Nanobody mutants against the Rex repressor, one question at a time

Target, the redox-sensing transcriptional repressor Rex from Streptococcus: MKDKQSAIPKATAKRLSLYYRIFKRFHAEKIERANSKQIAEAIGIDSATVRRDFSYFGELGRRGFGYDVKKLMTFFADLLNDNSITNVMLVGIGNMGHALLHYRFHERNKMKIIMAFDLDDHPEVGTQTPDGIPIYGISQIKDKIKDADVKTAILTVPSVKSQEVANLLVDAGVKGILSFHQSICIYQKTWSFSMLI
Starting nanobody, with residues counted straight along the chain rather than by an antibody scheme: QVQLVESGGGLVQPGGRLRLSCAASGFTGPIDLAQWYRQSPGTERELVAAIFFAAGFTDYGDSVKGRFTISRDNAKTTVYLEMNSLKPEDTATYYCSAYVPPKAYWGRGTQVTVSS

In silico complex, binder last:
């Protein structure tokens, strides 16, 4: 018997995290119900696409009443297995990288940082963070990404180097990048802000 | 000498507004992260808001999201907490924290009381 999630078109599956984040935002803003037009505008797609996507999951709303924000937020959380932890890598362990770790940004966003990187001559390369995260030199990045099969990276490098590092990560197989300095590094045409899970 | 001094607390009616300030002095390097925490007697300290200075990224505790706003002045020496639509459950001592790796610094706190 097929899993209902496995029968969903790939484009629809890729939008699931966007839907979840929008319903989380609506819920935080105290919006109780939203129609497909409001959802579509928030994501930047047409409302017919929203209705088509939602049709694959059965009757999620009622005609004329829109969608219950809390109910849909919970539904998409369950679908995405929101309790699951995404393994990520941290690139840059300077002051911003340490501040992000101190804040526990990764834990607040259902992430586990399994490895960190900085320049090969950085004093902490070859050691661990206080939480036991190994720190590697940037020359090792391709091998470590391949070995760990990590698809997502957090960048805390200076903005002037962000694109250079992002290109390296994409060449190594990274699919999503979250940047903390000036701008989100954008490589995949559908991934502007989608890596903030 | 490093100092964080909170101000702007006080007594306010439910639905009211307050603006807290945290004045930072004596730091030898830039603040990378500033936070507001709060604590009521007999409870654990809870995160209210955070701001990463370089990126301007902000985050909030679930109970205050949409009602509170963290910000900083252009000189990056003062951190603010704008509190709107205050509720009795917002009654607490509010603490400012600044992180300059590897150290965290704390203020002495300012009292906010929302009387019903």
């Amino acid at each position: 018997m097929k899993d209902k999630q496995s029968a969903i078109p790939k484009a629809t599956a890729k939008r699931l995290s966007l839907y979840y984040r929008i319903f989380k935002r609506f819920h935080a803003e105290k919006i109780e119900r939203a129609n497909s037009k409001q959802i579509a505008e928030a994501i930047g797609i047409d409302s017919a696409t929203v209705r088509r996507d939602f049709s694959y999951f059965g009757e999620l709303g009622r005609r004329g009443f829109g969608y219950d924000v809390k109910k849909l937020m919970t539904f998409f959380a369950d679908l995405l297995n929101d309790n699951s932890i995404t393994n990520v890598m941290l690139v840059g362990i300077g002051n911003m990288g340490h501040a992000l770790l101190h804040y526990r940004f990764h834990e607040r966003n259902k992430m586990k940082i399994i490895m960190a990187f900085d320049l090969d001559d950085h004093p902490e390369v070859g050691t661990q963070t206080p939480d036991g995260i190994p720190i590697y030199g940037i020359s090792q990045i391709k091998d470590k990404i391949k070995d760990a099969d990590v698809k997502t990276a957090i960048l805390t490098v200076p903005s002037v180097k962000s694109q250079e590092v992002a290109n390296l990560l994409v060449d190594a197989g990274v699919k999503g990048i979250l940047s903390f300095h000036q701008s989100i590094c954008i490589y995949q045409k559908t991934w502007s802000f989608s890596m903030l899970i | 000498q490093v100092q964080l001094v909170e101000s702007g607390g006080g007594l306010v009616q439910p639905g009211g507004r307050l603006r807290l300030s945290c004045a930072a002095s004596g730091f030898t390097g830039p603040i990378d992260l500033a936070q507001w925490y709060r604590q009521s007697p007999g409870t654990e300290r809870e995160l209210v808001a955070a701001i990463f200075f370089a990126a301007g990224f902000t985050d909030y505790g679930d109970s205050v999201k949409g009602r509170f706003t963290i910000s900083r002045d252009n000189a990056k020496t003062t951190v603010y907490l704008e509190m709107n639509s205050l509720k009795p459950e917002d009654t607490a001592t509010y603490y400012c924290s600044a992180y300059v790796p590897p150290k965290a610094y704390w203020g002495r706190g300012t009292q906010v009381t929302v009387s019903s």

Every structure and every effect on binding described here is computed from models, and none has been tested at the bench.

1. Q: In the parent's CDR2, Phe52 packs against Met96, Ala99, Leu100 and Tyr103 of Rex, while Ala55 only grazes the target. In CDR3, Tyr99 lies against Rex Ala99 and His102. Compare the F52Y + A55Y + Y99K mutant with the parent: which is predicted to bind more tightly?
A: The parent, by a large predicted margin. The model finds no dependable placement for the mutant, so there are no new contacts to read. One plausible factor is polarity: a hydroxyl at 52 and a charge at 99 both enter largely greasy surroundings.

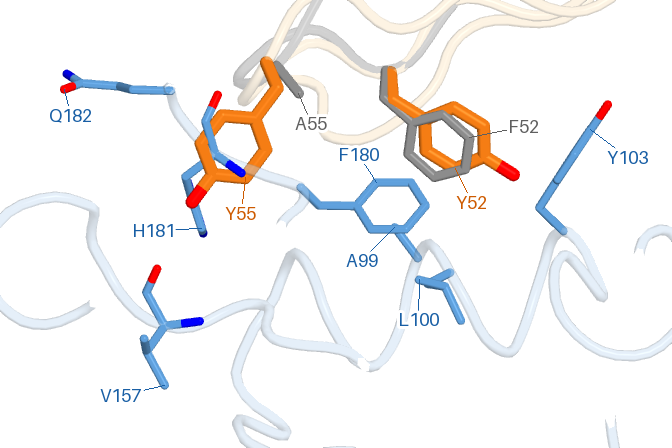
F52Y and A55Y near Rex Ala99, Leu100, Tyr103 and Phe180, with the old side chains gray, the new ones orange and the target's residues blue. Only one of the repeated predictions is pictured each time, with dashes for its possible hydrogen bonds; the discussion ignores those that don't recur across predictions.

2. Q: Asp32 in CDR1 rests on Rex Asn95. Asp59 in CDR2 hydrogen-bonds to Rex Tyr103, packs on it, and forms a salt bridge with Rex Arg108. If the D32A + D59N mutant were built, would it be expected to beat the parent?
A: Probably not; it is predicted to fall short. Ala32 touches Rex Asn95 and Ala99, and Asn59 keeps the hydrogen bond to Tyr103, but the salt bridge is gone and the pose shifts. Asparagine carries no charge to offer Arg108, which may be part of the cost.

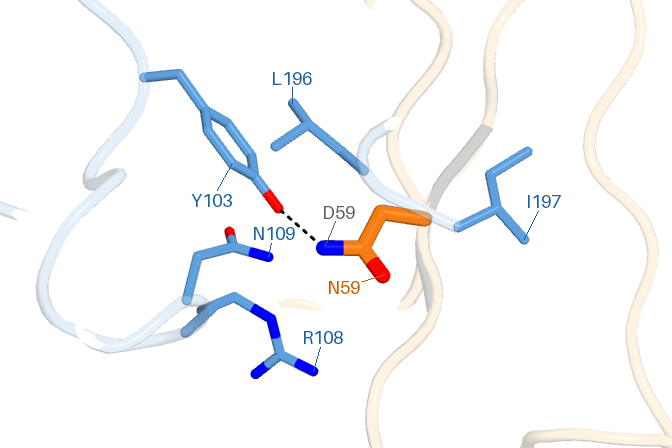
D59N beside Rex Tyr103 and Arg108, with the old binder laid onto the new pose.

3. Q: Leu33 in CDR1 packs on Rex Tyr103, the same residue that Asp59 engages alongside Arg108. Is the L33I + D59S mutant a weaker or stronger predicted partner for Rex?
A: Much weaker, according to the model, which cannot settle on a trustworthy pose. Serine is short and uncharged, so it cannot replace aspartate's salt bridge. What the isoleucine contributes cannot be separated out.

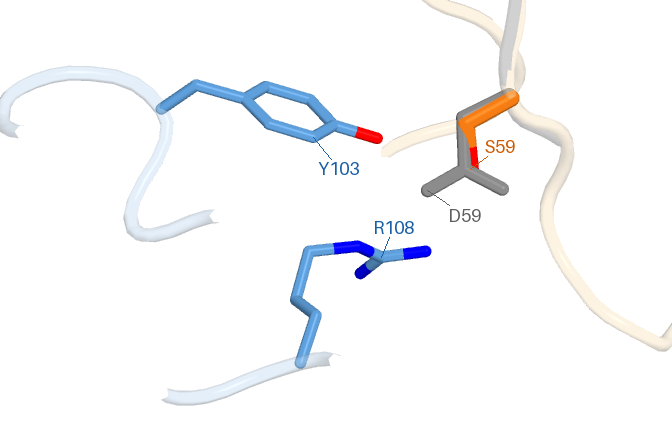
D59S beside Rex Tyr103 and Arg108, with the mutant laid onto the earlier design's pose.

4. Q: Phe52 and Tyr99 come up again, still touching the Rex residues described in the first trial. Which is predicted to bind more tightly, the F52Y + Y99L mutant or the parent?
A: The parent, and by a wide predicted margin. Again no reliable pose emerges. Tyrosine brings a polar group to a mostly hydrophobic spot, and leucine gives up an aromatic ring; either could hurt, and the pair does not say which matters more.

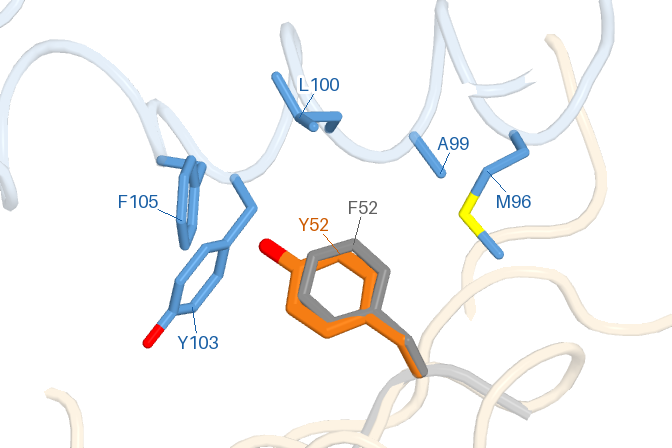
F52Y near Rex Met96, Ala99, Leu100 and Tyr103, with the mutant laid onto the earlier design's pose.

5. Q: Gln35, in CDR1, packs on Rex Tyr103, and Phe52 covers Tyr103 and its helix neighbors. Would a Q35L + F52I mutant be expected to outdo the parent?
A: Probably not; the prediction puts it far behind, with no pose worth trusting. Isoleucine is hydrophobic but smaller than phenylalanine and has no ring, so it may leave part of this surface uncovered.

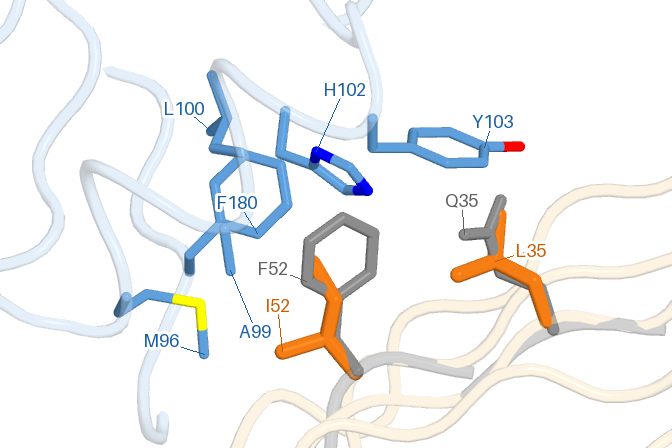
Q35L and F52I near Rex Met96, Ala99, Leu100 and Tyr103, with the mutant laid onto the earlier design's pose.

6. Q: Asp32 still sits on Rex Asn95, and Asp59 still pairs with Tyr103 and Arg108. Is the D32Y + D59N mutant a weaker or stronger predicted partner?
A: Apparently neither; the two are predicted to be about even, and the parent stays. Tyr32 reaches Rex Asn95 and His98, while Asn59 keeps its hydrogen bond to Tyr103 but loses the salt bridge. The pose shifts, and Phe52 and Ala54 pick up contacts. These gains may offset the lost charge pairing.

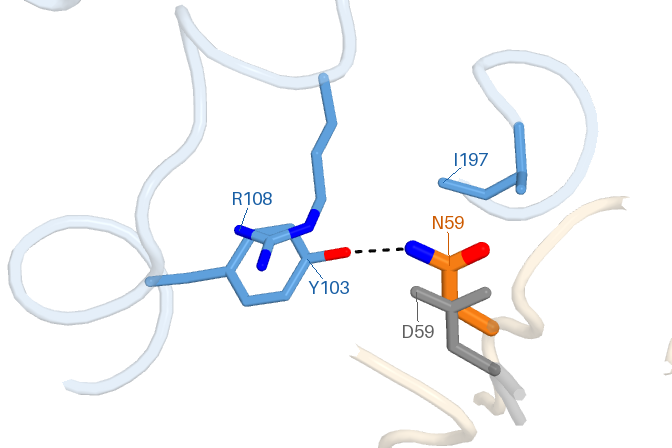
D59N beside Rex Tyr103, Arg108 and Ile197.

7. Q: Gly29 in CDR1 and Pro102 in CDR3 have no steady contact with Rex, and Ala104 in CDR3 just brushes His102. Compare the G29S + P102K + A104S mutant with the parent: which is the tighter predicted binder?
A: The mutant, so all three replacements carry forward. Ser104 now hydrogen-bonds to Rex His102, something alanine's side chain cannot do. Ser29 and Lys102 make no steady contact, and Pro101 loses His98. The new hydrogen bond is a likely contributor, though the trial does not isolate it.

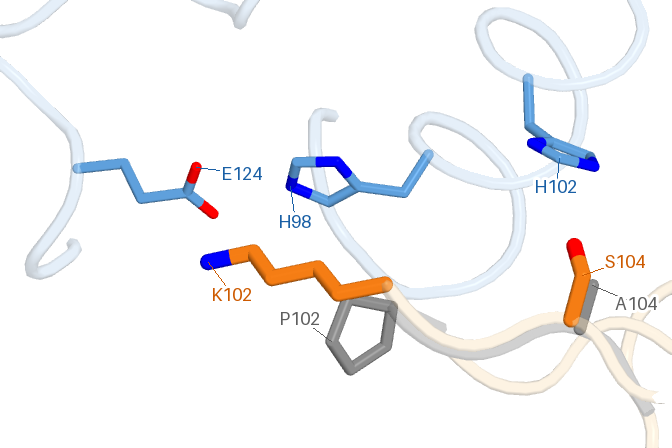
P102K and A104S near Rex His98, His102 and Glu124.

8. Q: Phe53 in CDR2 has no steady contact with Rex, and Pro101 in CDR3 packs on Asn95. If built, would the F53P + P101S mutant be expected to beat the parent?
A: Most likely, yes, and both replacements join the parent. Pro53 still makes no steady contact, and Ser101 touches Asn95 only lightly. The visible gain is next door: Lys102 now packs on Rex His98 and forms a salt bridge with Glu124. That pairing of opposite charges may explain the predicted improvement.

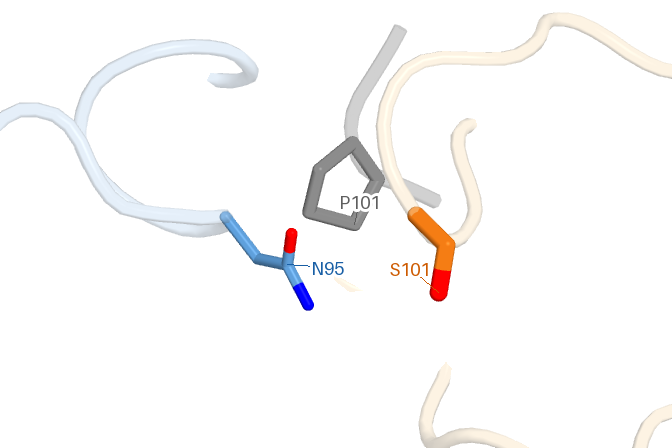
P101S beside Rex Asn95, with the old binder laid onto the new pose.

9. Q: Phe57 in CDR2 packs on Rex Phe105 and Phe180, and Asp59 hydrogen-bonds to and packs on Tyr103. Is the F57L + D59Y mutant a weaker or stronger predicted partner?
A: Weaker, the model suggests. Leu57 keeps Phe180 but drops Phe105. Tyr59 packs on Phe105 and gives up Tyr103, and Phe52 loses Ala99. Leucine's smaller, ringless side chain and the missing aspartate could both contribute.

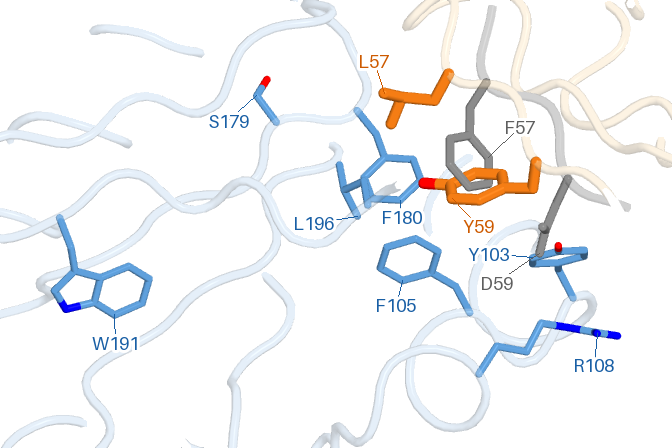
F57L and D59Y near Rex Tyr103, Phe105, Arg108 and Phe180.

10. Q: Leu33 packs on Rex Tyr103, while Gly56 in CDR2 makes no steady contact. Which has the stronger predicted grip, the L33F + G56A mutant or the parent?
A: The parent, by a large predicted margin. Phe33 touches Rex Ala99 and Tyr103, and Asp59 even gains a salt bridge with Arg108. But Phe52 loses Ala99 and Leu100, and Tyr99 loses His98. The bulkier ring at 33 may crowd its neighbors.

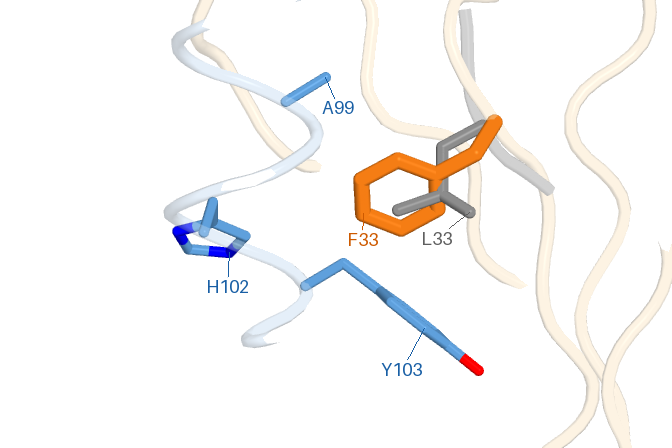
L33F near Rex Ala99, His102 and Tyr103, with the old binder laid onto the new pose.

11. Q: Pro53 has no steady contact, Ala55 packs on Rex Phe180, and Tyr99 covers His98, Ala99 and His102. Would a P53S + A55G + Y99I mutant be expected to improve on the parent?
A: Probably not; it is predicted to be far worse. Ser53 and Gly55 only skim Rex, Ile99 loses His98, and Ser104's hydrogen bond to His102 disappears as the pose shifts. Glycine has no side chain to cover Phe180, and isoleucine lacks the ring, so both may weaken the packing.

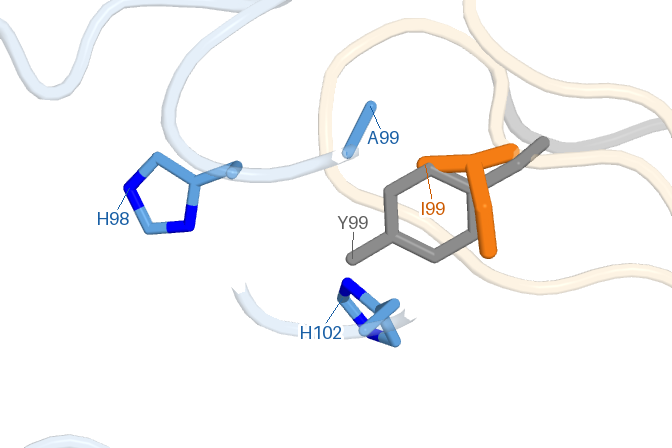
Y99I near Rex His98, Ala99 and His102.

12. Q: Lys102 packs on Rex His98 and pairs with Glu124, while Ser104 hydrogen-bonds to His102. Is the K102Y + S104L mutant a weaker or stronger predicted partner?
A: Weaker, by the model's estimate. Tyr102 packs on Gly94, Asn95 and His98, and Leu104 packs on His102, so contact remains plentiful. What vanishes is the salt bridge and the hydrogen bond, which neither new side chain restores. Those polar losses are a reasonable explanation.

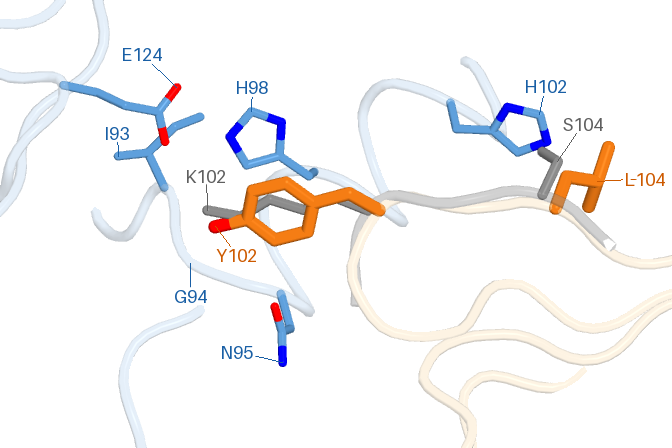
K102Y and S104L near Rex Asn95, His98, His102 and Glu124.

13. Q: Gly56 is still without a steady contact, and Tyr99 still packs on Rex His98, Ala99 and His102. Which is predicted to bind more tightly, the G56S + Y99F mutant or the parent?
A: Neither; they look equivalent in the model, and the parent stays. Phe99 touches the same three residues, and Ser56 makes no steady contact. Phenylalanine is tyrosine without the hydroxyl, so the ring probably does most of the work here.

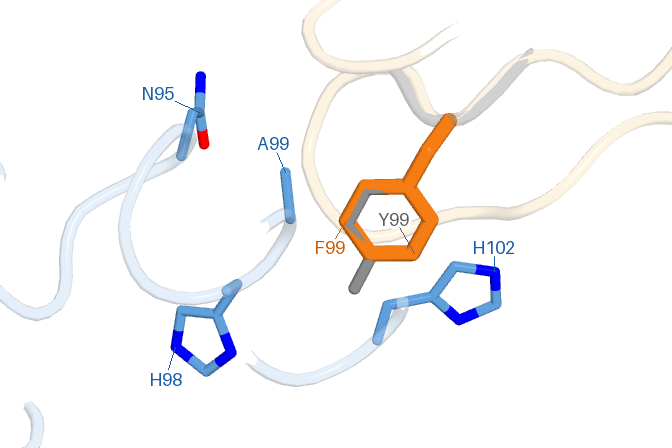
Y99F near Rex Asn95, His98, Ala99 and His102.

14. Q: Ala55 packs on Rex Phe180, and Phe57 on Phe105 and Phe180. Assuming the A55Y + F57Y mutant were built, would it be expected to beat the parent?
A: Most likely, yes, and both tyrosines carry forward. Tyr55 reaches Met96 as well as Phe180, Tyr57 keeps both of its phenylalanine contacts, and Asp32 adds Met96. A larger aromatic side chain at 55 can cover more hydrophobic surface, a likely source of the gain, though the replacements were not tried apart.

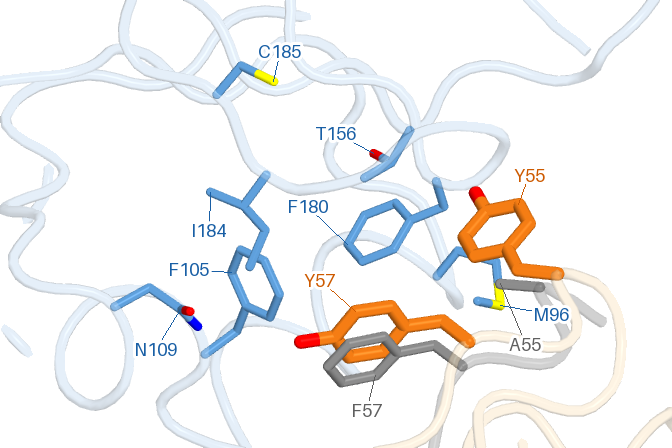
A55Y and F57Y near Rex Met96, Phe105, Thr156 and Phe180.

15. Q: Asp32 packs on Rex Asn95 and Met96, Tyr99 on His98, Ala99 and His102, and Ser104 hydrogen-bonds to His102. Is the D32Y + Y99N + S104Y mutant a weaker or stronger predicted partner?
A: Much weaker, it appears. Tyr32 and Asn99 gain hydrogen bonds to Asn95 and His102, and Tyr55's side chain gains one to the backbone of Phe180. Yet the pose shifts, Asn99 loses His98, Phe52 loses Ala99 and Tyr57 loses Phe105. Small, polar asparagine is a poor substitute for an aromatic ring, which may be part of the problem.

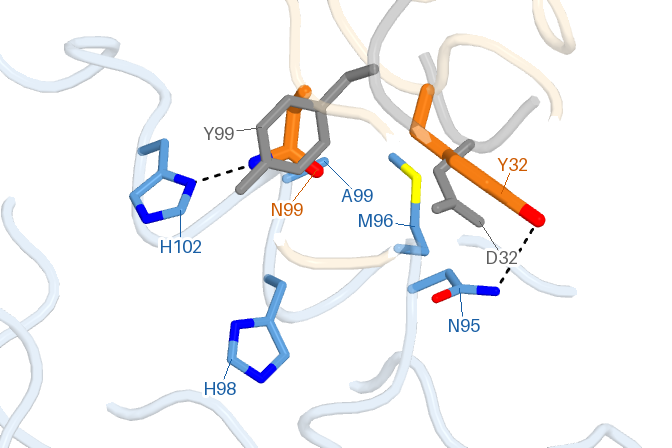
D32Y and Y99N near Rex Asn95, Met96, His98 and His102.

16. Q: Asp32 and Tyr99 keep those contacts, and Tyr55 packs on Rex Met96 and Phe180. Which comes out ahead in predicted binding, the D32N + Y55M + Y99W mutant or the parent?
A: The parent, by a large predicted margin. Asn32 and Met55 both lose Met96, Trp99 loses His98, and Ser104's hydrogen bond to His102 goes too. Tryptophan is aromatic but bulkier than tyrosine, so it may fit poorly.

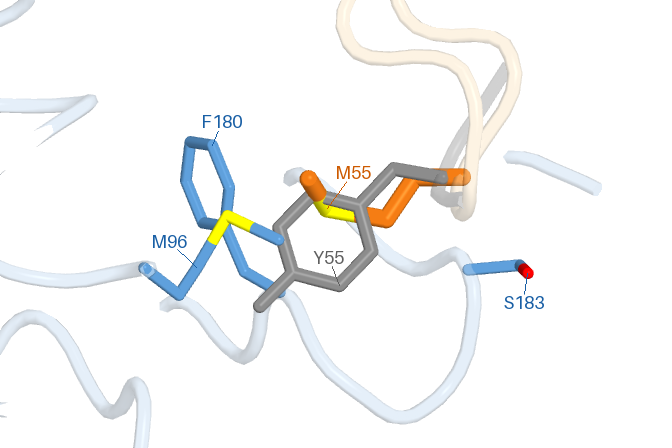
Y55M near Rex Met96, Phe180 and Ser183, with the old binder laid onto the new pose.

17. Q: Phe52 packs on Rex Met96, Ala99, Leu100 and Tyr103, and Tyr57 on Phe105 and Phe180. Would an F52W + Y57H mutant be expected to surpass the parent?
A: Probably not; it is predicted to fall far short. Trp52 loses Ala99 and Leu100, and His57 loses Phe105. The larger ring at 52 and the smaller, more polar one at 57 both seem to cover less of the target.

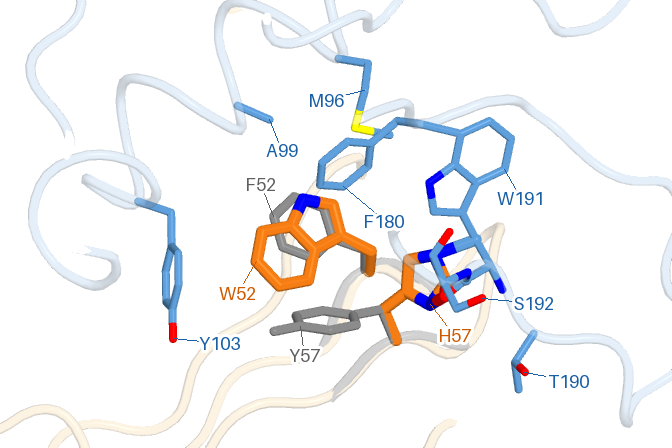
F52W and Y57H near Rex Met96, Ala99, Tyr103 and Phe180, with the old binder laid onto the new pose.

18. Q: Tyr55 still packs on Rex Met96 and Phe180, and Tyr99 on His98, Ala99 and His102. Is the Y55F + Y99L mutant a weaker or stronger predicted partner?
A: Weaker, on the model's reading. Phe55 keeps both contacts and adds His181, but Leu99 loses His98, Tyr57 loses Phe180, and Ser104 loses its hydrogen bond to His102. The missing ring at 99 may contribute.

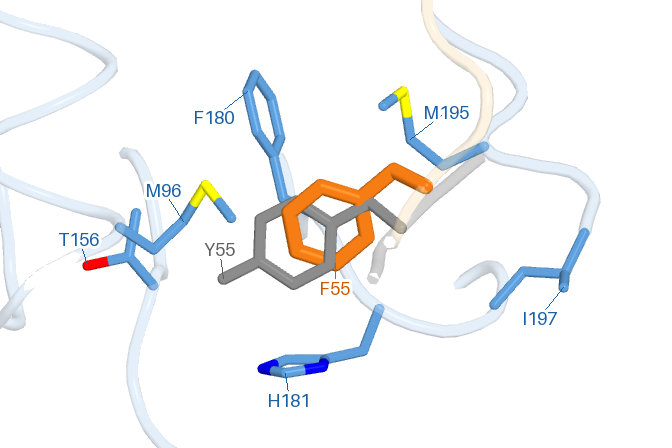
Y55F near Rex Met96, Thr156, Phe180 and His181.

The best design overall is therefore the parent from trial 14, predicted to bind far better than the starting nanobody. It carries G29S, F53P, A55Y, F57Y, P101S, P102K and A104S: QVQLVESGGGLVQPGGRLRLSCAASGFTSPIDLAQWYRQSPGTERELVAAIFPAYGYTDYGDSVKGRFTISRDNAKTTVYLEMNSLKPEDTATYYCSAYVSKKSYWGRGTQVTVSS

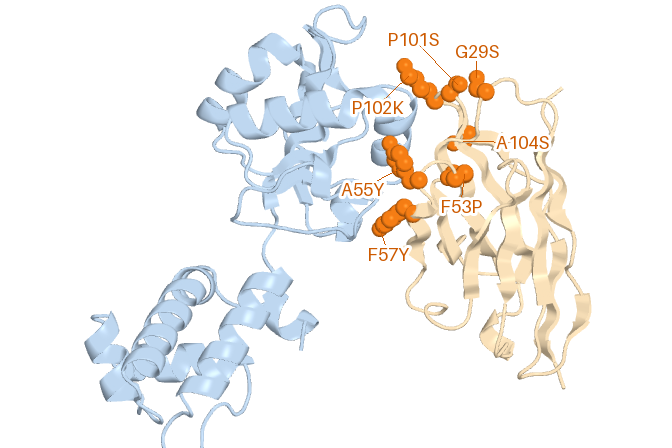
The whole final complex, with Rex pale blue, the nanobody pale orange and the side chains that differ from the start shown as orange spheres.

What does this face of Rex want from a binder? The predictions favor a hydrophobic, aromatic core with polar contacts around it. Position 52 favors phenylalanine: tyrosine, isoleucine and tryptophan all came with large predicted losses, though always alongside other replacements. Position 99 favors a flat ring of moderate size. Tyrosine and phenylalanine look interchangeable, while mutants with lysine, leucine, isoleucine, asparagine or tryptophan there all fell behind. Leucine at 33 looks preferable to isoleucine or phenylalanine, with the same caveat about company.

Tyrosines at 55 and 57 suit the patch around Met96, Phe105 and Phe180. Around them, the predictions favor lysine at 102, facing Glu124, and a small hydrogen-bonding serine at 104, facing His102. Aspartate at 59 is the safer choice opposite Tyr103 and Arg108, although asparagine broke even once, paired with D32Y. Position 32 remains unsettled, since it never changed alone. Above all, avoid trading the rings at 52 and 99 for small, ringless or oversized side chains, and be wary of giving up charge pairs merely to gain more contact.